Interviewer: One arginine stands out on this target, Holliday junction resolvase, an enzyme that cuts four-way DNA junctions. It sits near the end of a helix whose exposed face also offers methionines, an isoleucine and an aspartate. The binder is an 80-residue minibinder built mainly from two long helices.
Target sequence: MTIFKFDIEPVAQGRPRATRVGDSIRMYDPKKTANFKTDLRMMAQIAARGKHYKLLDGGLDVSINVFRPIPKSWSRKKRIEAANGLILPTTKPDISNYIKSIEDALNGVLWHDDNATVDIHGKKRYAETGYLTVEIKKIEVSNNEQIGIYRSNQK
Starting binder: VEEAFEEEEEEELIEEYLYNVMRNLKKLKKRLKKLEKYMASNPDIDEDAAFEYKRLKKMIKYFEDFIRVLREALEKLRKR

Computed backbone of the complex, before any changes:
């Protein structure tokens, strides 16, 4: 199991935009989303190198935790409550859009391909500054006689 | 781990990594320069520009610190 912390304000997947190139329609990310993915990808390449991280084979269990900066406009009491987890971020962007942008940025960097992720967990919380964490572990699959006894024990 | 490179790391590998990091840093600095010119020409507060400015400054510092680490690793390898 490996945990990465990236000190970068999380940006969710924005709606793709369309442009015409010759006879084709091309889809591309909004500038803010594209910038975030580029920055995160490079931070992850640096961090993986620093940890001597080796890409895992097999099925992966991935946890993506997003920490949204607490608005400065909130009262001191409200900011303290948010920092302590008593106020949760129930406004857009959705956790699924954060997962999407982060997976896209880290594809081929922290795992071979997103399709290797068989378990995905996401959390959206407040913090004093924006950051995110990515936790990666290989799902251990038993090869012993227990698996051969009954198929329903495959989880 | 800040200085993660082991003594056995090939000099060529570190140099390649340093080149790639420096190239991306150059792109960030170029964008910051353009943004500073825009902000100087537009005295009214632009919240999107302020957010991008803060982000660029933070990312530039992050990569500059890492370049320092890589250069120190190269110096160690070259001294024997």
The arginine is the target's R49. What should a reader know before we change anything?

Designer: That the structures and the binding outcomes here all come from a prediction model, and none from a laboratory test. Each variant is compared with the template, meaning the best design so far. For the starting binder, the model doesn't settle on a confident placement.

Interviewer: Start in the binder's helix 1. Would N20M together with N24Y make the binder better?

Designer: Probably, yes; predicted binding improves, and both changes enter the template. We can't say what the two asparagines did before, because the start has no reliable pose. Now M20 rests against the target's M42, while Y24 packs on D39 and M42 and hydrogen-bonds to D39. Larger, less polar side chains plausibly suit this methionine-bearing surface, though the pair can't be split into separate contributions.

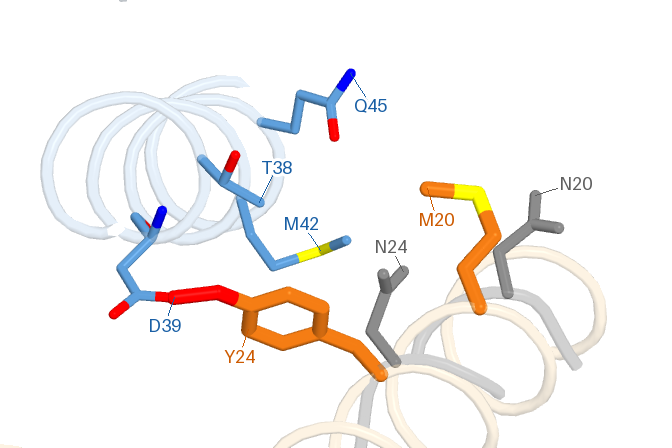
N24Y and N20M in close-up, with old side chains gray, new ones orange, and the target's T38, D39, M42 and Q45 blue. Only one of the repeated predictions is pictured each time, with dashes for its possible hydrogen bonds; the discussion ignores those that don't recur across predictions.

Interviewer: Now helix 2, where the binder's F51 faces the target's E9, V11 and K32. How does F51M look for binding?

Designer: Poor; predicted binding deteriorates, so F51 stays. In the template, the phenylalanine packs against all three of those residues. With methionine, the model loses confidence in the whole pose, so there are no new contacts to read. The likely reason is that methionine lacks the flat aromatic ring that covers this patch.

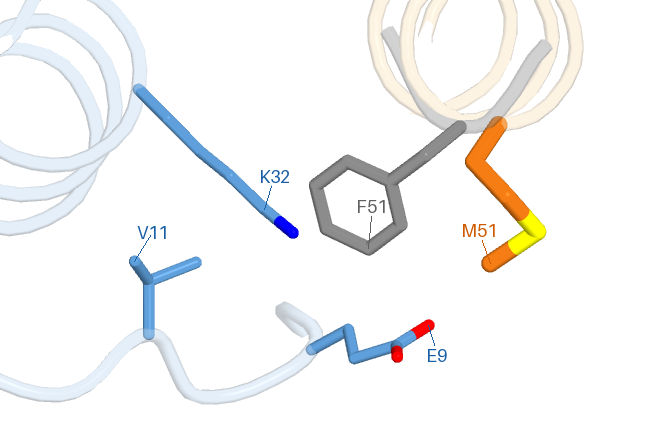
F51M laid onto the earlier design's pose, with the target's E9, V11 and K32.

Interviewer: Further along helix 2, Y62 has no lasting contact with the target. Could you say whether Y62M is a favourable change?

Designer: Yes, and strongly so: the predicted gain is large, and M62 joins the template. Its own contact is slight, just a brush against the target's M43. More changes elsewhere: the binder's Y24 trades its hydrogen bond and packing at D39 for a hydrogen bond to Q45 and packing on I46, and L28 now packs on M42. Perhaps losing the bulky tyrosine lets the helices settle better, but the contact at 62 alone doesn't explain so big a gain.

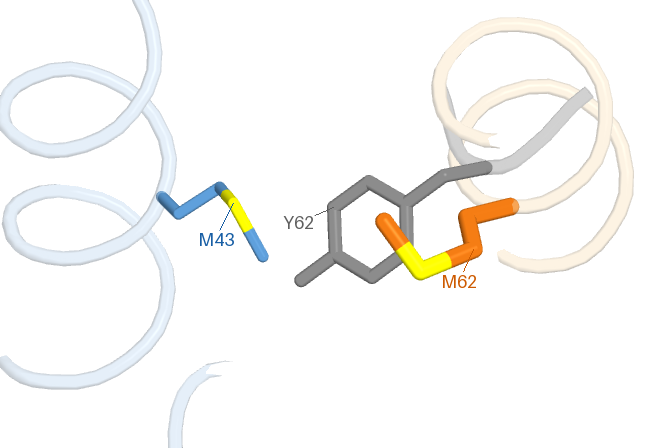
Y62M in close-up, with the target's M43.

Interviewer: Back to helix 1 and that arginine. The binder's L13 lies at the edge of R49. What verdict would you give L13N?

Designer: Favourable; predicted binding goes up, and N13 is kept. The leucine only grazes R49. The asparagine makes a hydrogen bond to it, and the binder's backbone at 13 makes another. A polar side chain is probably a better neighbour than a greasy one for a charged arginine.

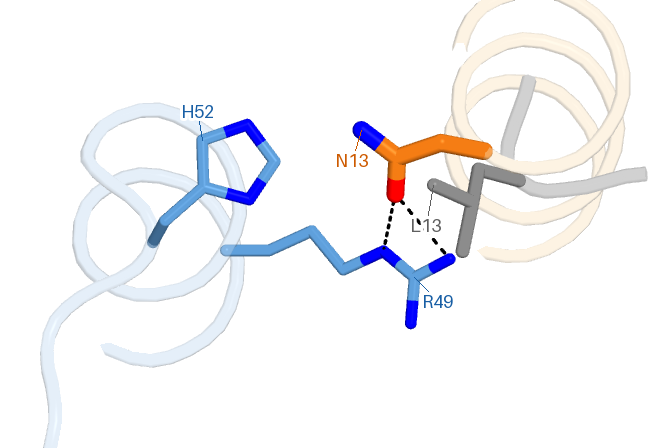
L13N in close-up, with the target's R49 and H52.

Interviewer: Near the start of the chain, A4 sits away from the target. Would A4K make the binder better?

Designer: Probably not; predicted binding looks unchanged, and the template keeps A4. Neither alanine nor lysine makes a lasting contact, so the added positive charge seems to have nothing on the target to work with.

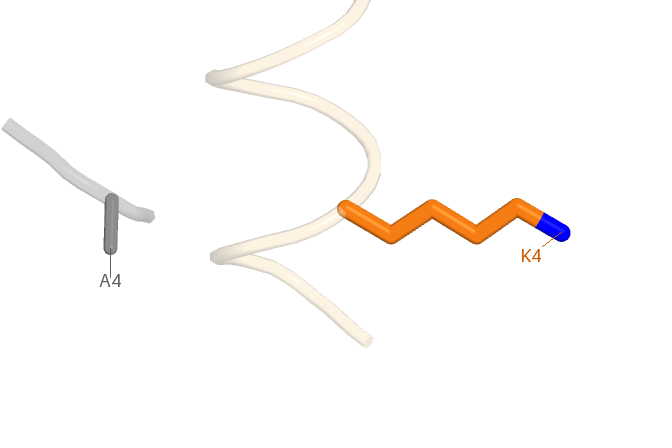
A4K, with the old binder laid onto the new pose and no target residue close enough to be drawn.

Interviewer: Next, three changes along helix 2: E52R, K58T and M62H. How does that variant look for binding?

Designer: Very poor; predicted binding falls a long way, and none of the three is kept. In the template, E52 hydrogen-bonds to the target's N35 and packs on it, despite sitting near the like-charged D39. K58 forms a salt bridge with D7, and M62 lightly touches D7 and M43. The variant has no confident pose, so none of this can be counted on. Threonine can't replace lysine's charge opposite D7, which may contribute, but the three changes can't be told apart.

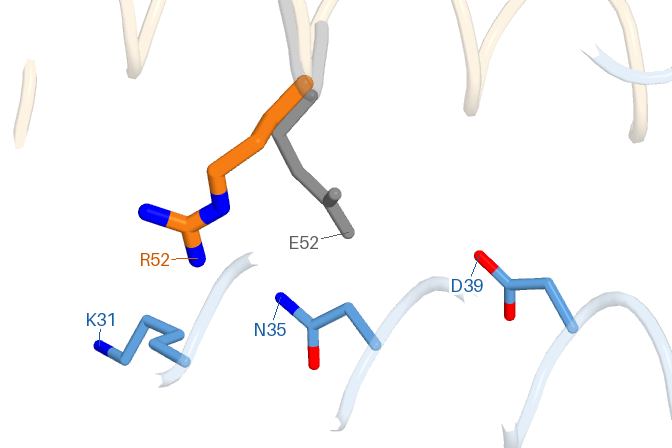
E52R laid onto the earlier design's pose, with the target's K31, N35 and D39.

Interviewer: Another trio: N13M and K27Q in helix 1, with M59Q in helix 2. Could you say whether it is favourable?

Designer: No, it is predicted to be strongly unfavourable, and the template stands. M13 gives up both hydrogen bonds to the target's R49 and packs on H52 instead. K27 packs on M42, where Q27 makes only light contact; M59 packs on D39 and M43, where Q59 merely skims them and I8. Elsewhere, Y17 stops packing on R49 and Y24 loses Q45. Weaker packing across the site is a fair inference, but no single change can be blamed.

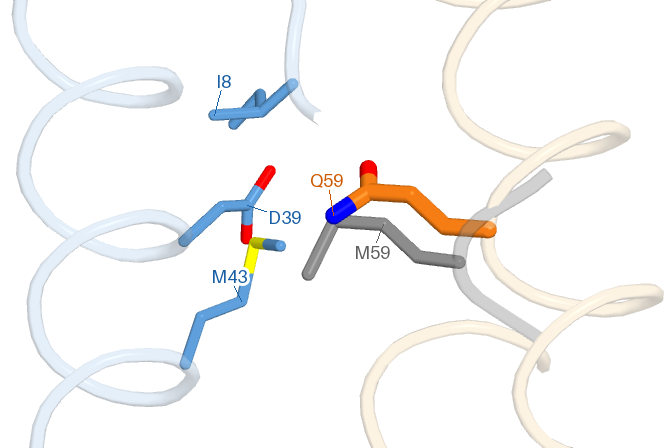
M59Q in close-up, with the target's I8, D39 and M43.

Interviewer: The binder's Y17, in helix 1, sits over the target's I46, R49 and G50. What verdict would you give Y17E?

Designer: Clearly unfavourable; predicted binding drops sharply, and Y17 stays. The tyrosine packs on all three residues, and its side chain hydrogen-bonds to the backbone of I46 and G50. Glutamate keeps only faint contact and, despite its charge, gains no salt bridge with R49. Y24 also swings from Q45 and I46 to a hydrogen bond with D39. This was a single change, so the loss does trace to position 17, probably because the aromatic packing is gone.

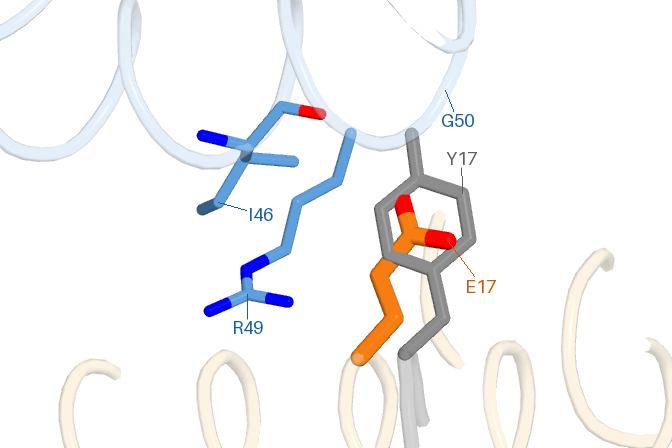
Y17E in close-up, with the target's I46, R49 and G50.

Interviewer: Then a milder swap there, Y17F, alongside Y19G in helix 1 and A50L in helix 2, two positions without target contacts. Would that make the binder better?

Designer: Probably, yes; predicted binding improves, and all three changes are carried forward. F17 loses the tyrosine's hydrogen bonds but still packs on I46, R49 and G50, so the aromatic ring appears to matter more than the hydroxyl. G19 and L50 touch nothing on the target. Elsewhere, the binder's D48 gains a salt bridge with K32, while M20 stops packing on R49. Which change brings the gain is unresolved.

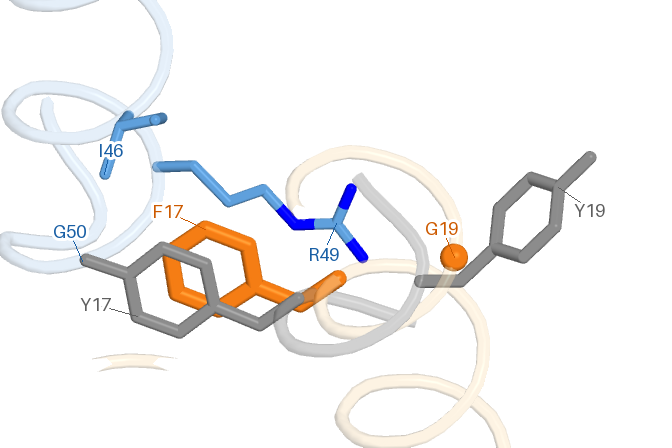
Y17F and Y19G in close-up, with the target's I46, R49 and G50.

Interviewer: A73, late in helix 2, makes no contact. How does A73E look for binding?

Designer: Poor; predicted binding deteriorates badly, and A73 remains. That is striking, because E73 does form a salt bridge with the target's R49. But E16 loses its own salt bridge there, and N13 loses its backbone hydrogen bond. F17 shifts from G50 towards Q45, and Y24 turns to D39. Perhaps the new glutamate competes for an arginine already in use.

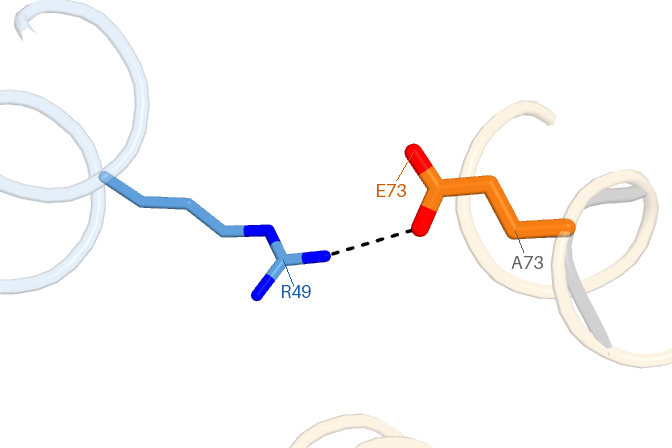
A73E, with the old binder laid onto the new pose and the target's R49.

Interviewer: Now Y24H in helix 1 with R55Y in helix 2. Is the pair favourable?

Designer: No, strongly unfavourable by prediction, so neither is adopted. Y24 packs on the target's M42, Q45 and I46 and hydrogen-bonds to Q45; H24 moves to T38, D39 and M42, with a hydrogen bond to D39. R55 packs on I8, F36 and D39 and has a salt bridge with D39, whereas Y55 keeps I8 and only a hydrogen bond to D39. The whole pose shifts, and R49 loses its contacts with N13's backbone and E16. Losing a positive charge opposite D39 probably hurts, but the two changes aren't separated.

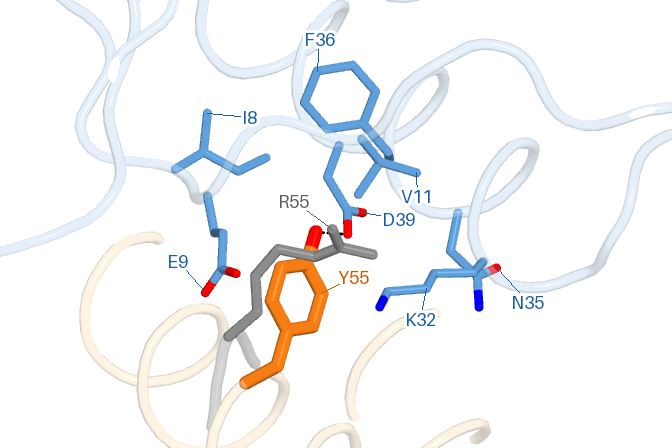
R55Y in close-up, with the target's I8, E9, V11, K32, N35, F36 and D39.

Interviewer: D48, in helix 2, pairs with the target's K32. What verdict would you give D48K?

Designer: Unfavourable; predicted binding goes down by a wide margin, and D48 stays. The salt bridge disappears and K48 finds no partner, as expected when a lysine is placed near another lysine. N13's backbone also lets go of R49, F17 leaves G50 for Q45, and M20 swaps I46 for M42.

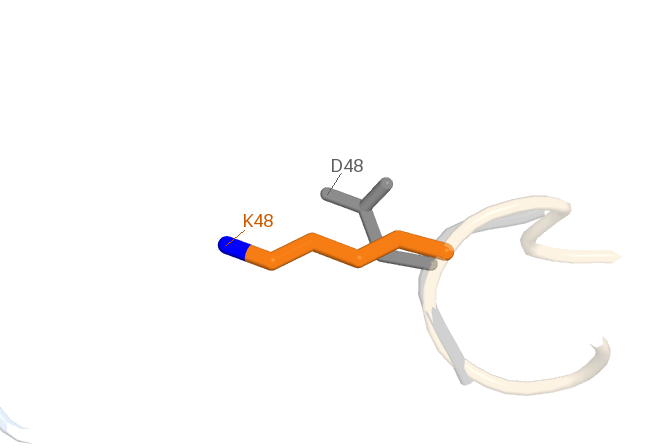
D48K, with the old binder laid onto the new pose and no target residue close enough to be drawn.

Interviewer: L70, in helix 2, doesn't reach the target. Would L70F make the binder better?

Designer: Probably not; it looks far worse in the prediction, and L70 is retained. F70 doesn't reach the target either. What changes is helix 1: N13's backbone loses R49 and Y24 loses Q45, though M20 gains packing on R49. The larger ring may disturb how the binder's helices fit together, but the contacts don't show that directly.

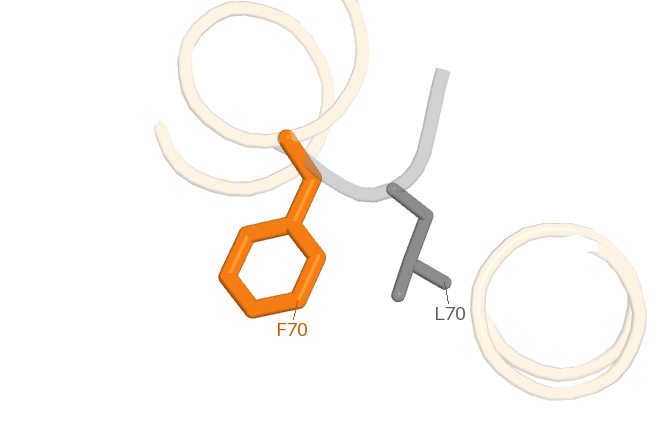
L70F in close-up, with no target residue close enough to be drawn.

Interviewer: And K30R, in helix 1, also away from the target?

Designer: Unremarkable, with predicted binding unchanged, so K30 stays. Both side chains are positively charged and neither makes a lasting contact, which fits the flat result.

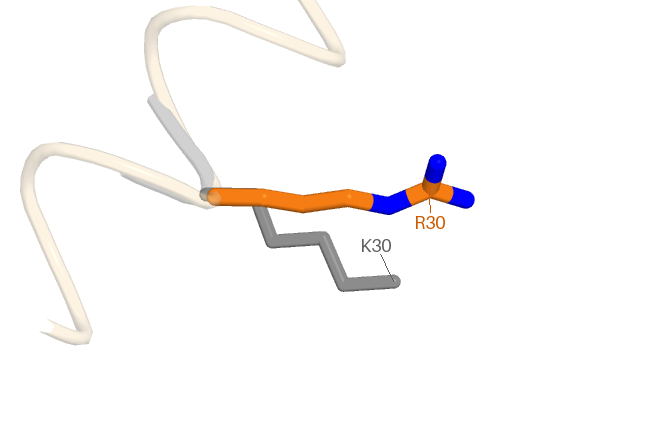
K30R in close-up, with no target residue close enough to be drawn.

Interviewer: Could you say whether L70F, A73E and E75A together, all in helix 2, are favourable?

Designer: No; the set is predicted to be heavily unfavourable, and the template is unchanged. None of the three positions contacts the target before or after, and here E73 doesn't reach R49. Again N13's backbone loses R49, and Y24 leaves Q45 for D39. L70F is harmful alone, which may be enough to account for this, but E75A's share is unknown.

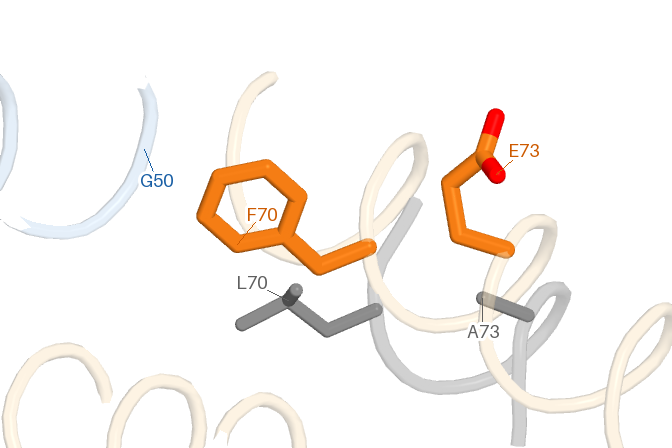
L70F and A73E in close-up, with the target's G50.

Interviewer: What verdict would you give F51N with F63L, both in helix 2?

Designer: Unfavourable; predicted binding drops steeply, and both phenylalanines stay. N51 loses the packing on the target's E9, V11 and K32, and L63 only lightly touches M42 and I46, where F63 packs firmly. The pose shifts, and R49 loses both N13's backbone and E16. Small or polar replacements probably leave these greasy patches poorly covered, though the pair doesn't show which loss matters more.

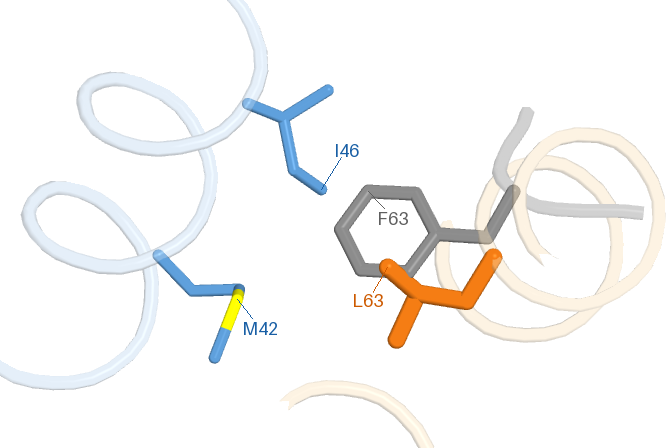
F63L in close-up, with the target's M42 and I46.

Interviewer: So which design ends up best?

Designer: The one carrying N20M, N24Y, Y62M, L13N, Y17F, Y19G and A50L, predicted to bind far better than the start, now with a confident interface.
Final binder: VEEAFEEEEEEENIEEFLGMVMRYLKKLKKRLKKLEKYMASNPDIDEDALFEYKRLKKMIKMFEDFIRVLREALEKLRKR

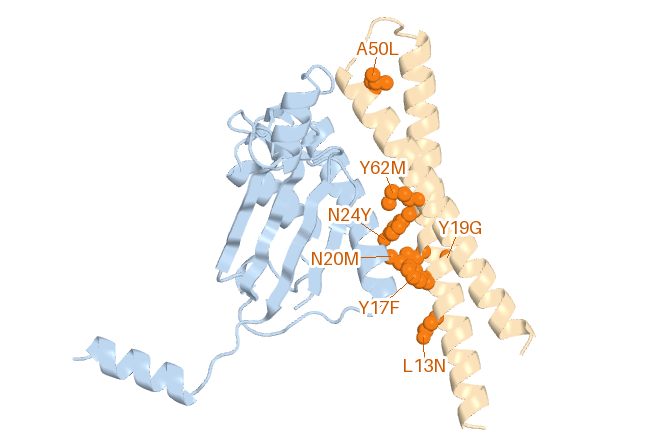
The whole final complex, target pale blue and binder pale orange, with the side chains that differ from the start as orange spheres.

Interviewer: What does this target want from a binder?

Designer: The predictions favor aromatic rings at 17, 24, 51 and 63, covering the target's I46 and G50, its M42 and Q45, its E9, V11 and K32, and its M42 and I46. The evidence is firmest at 17 and 51, where single changes to glutamate and methionine do harm; at 24 and 63, the losses came in company. They also favor methionine over tyrosine at 62, and charges that oppose the target's: D48 for K32, and, less certainly, R55 for D39 and K58 for D7. Around R49, they favor asparagine at 13 beside E16. What to avoid is a reversed charge at 48, an extra glutamate at 73, and a bulkier ring at 70, which does harm without touching the target. A new contact is no guarantee of a better binder if it disturbs the ones already there.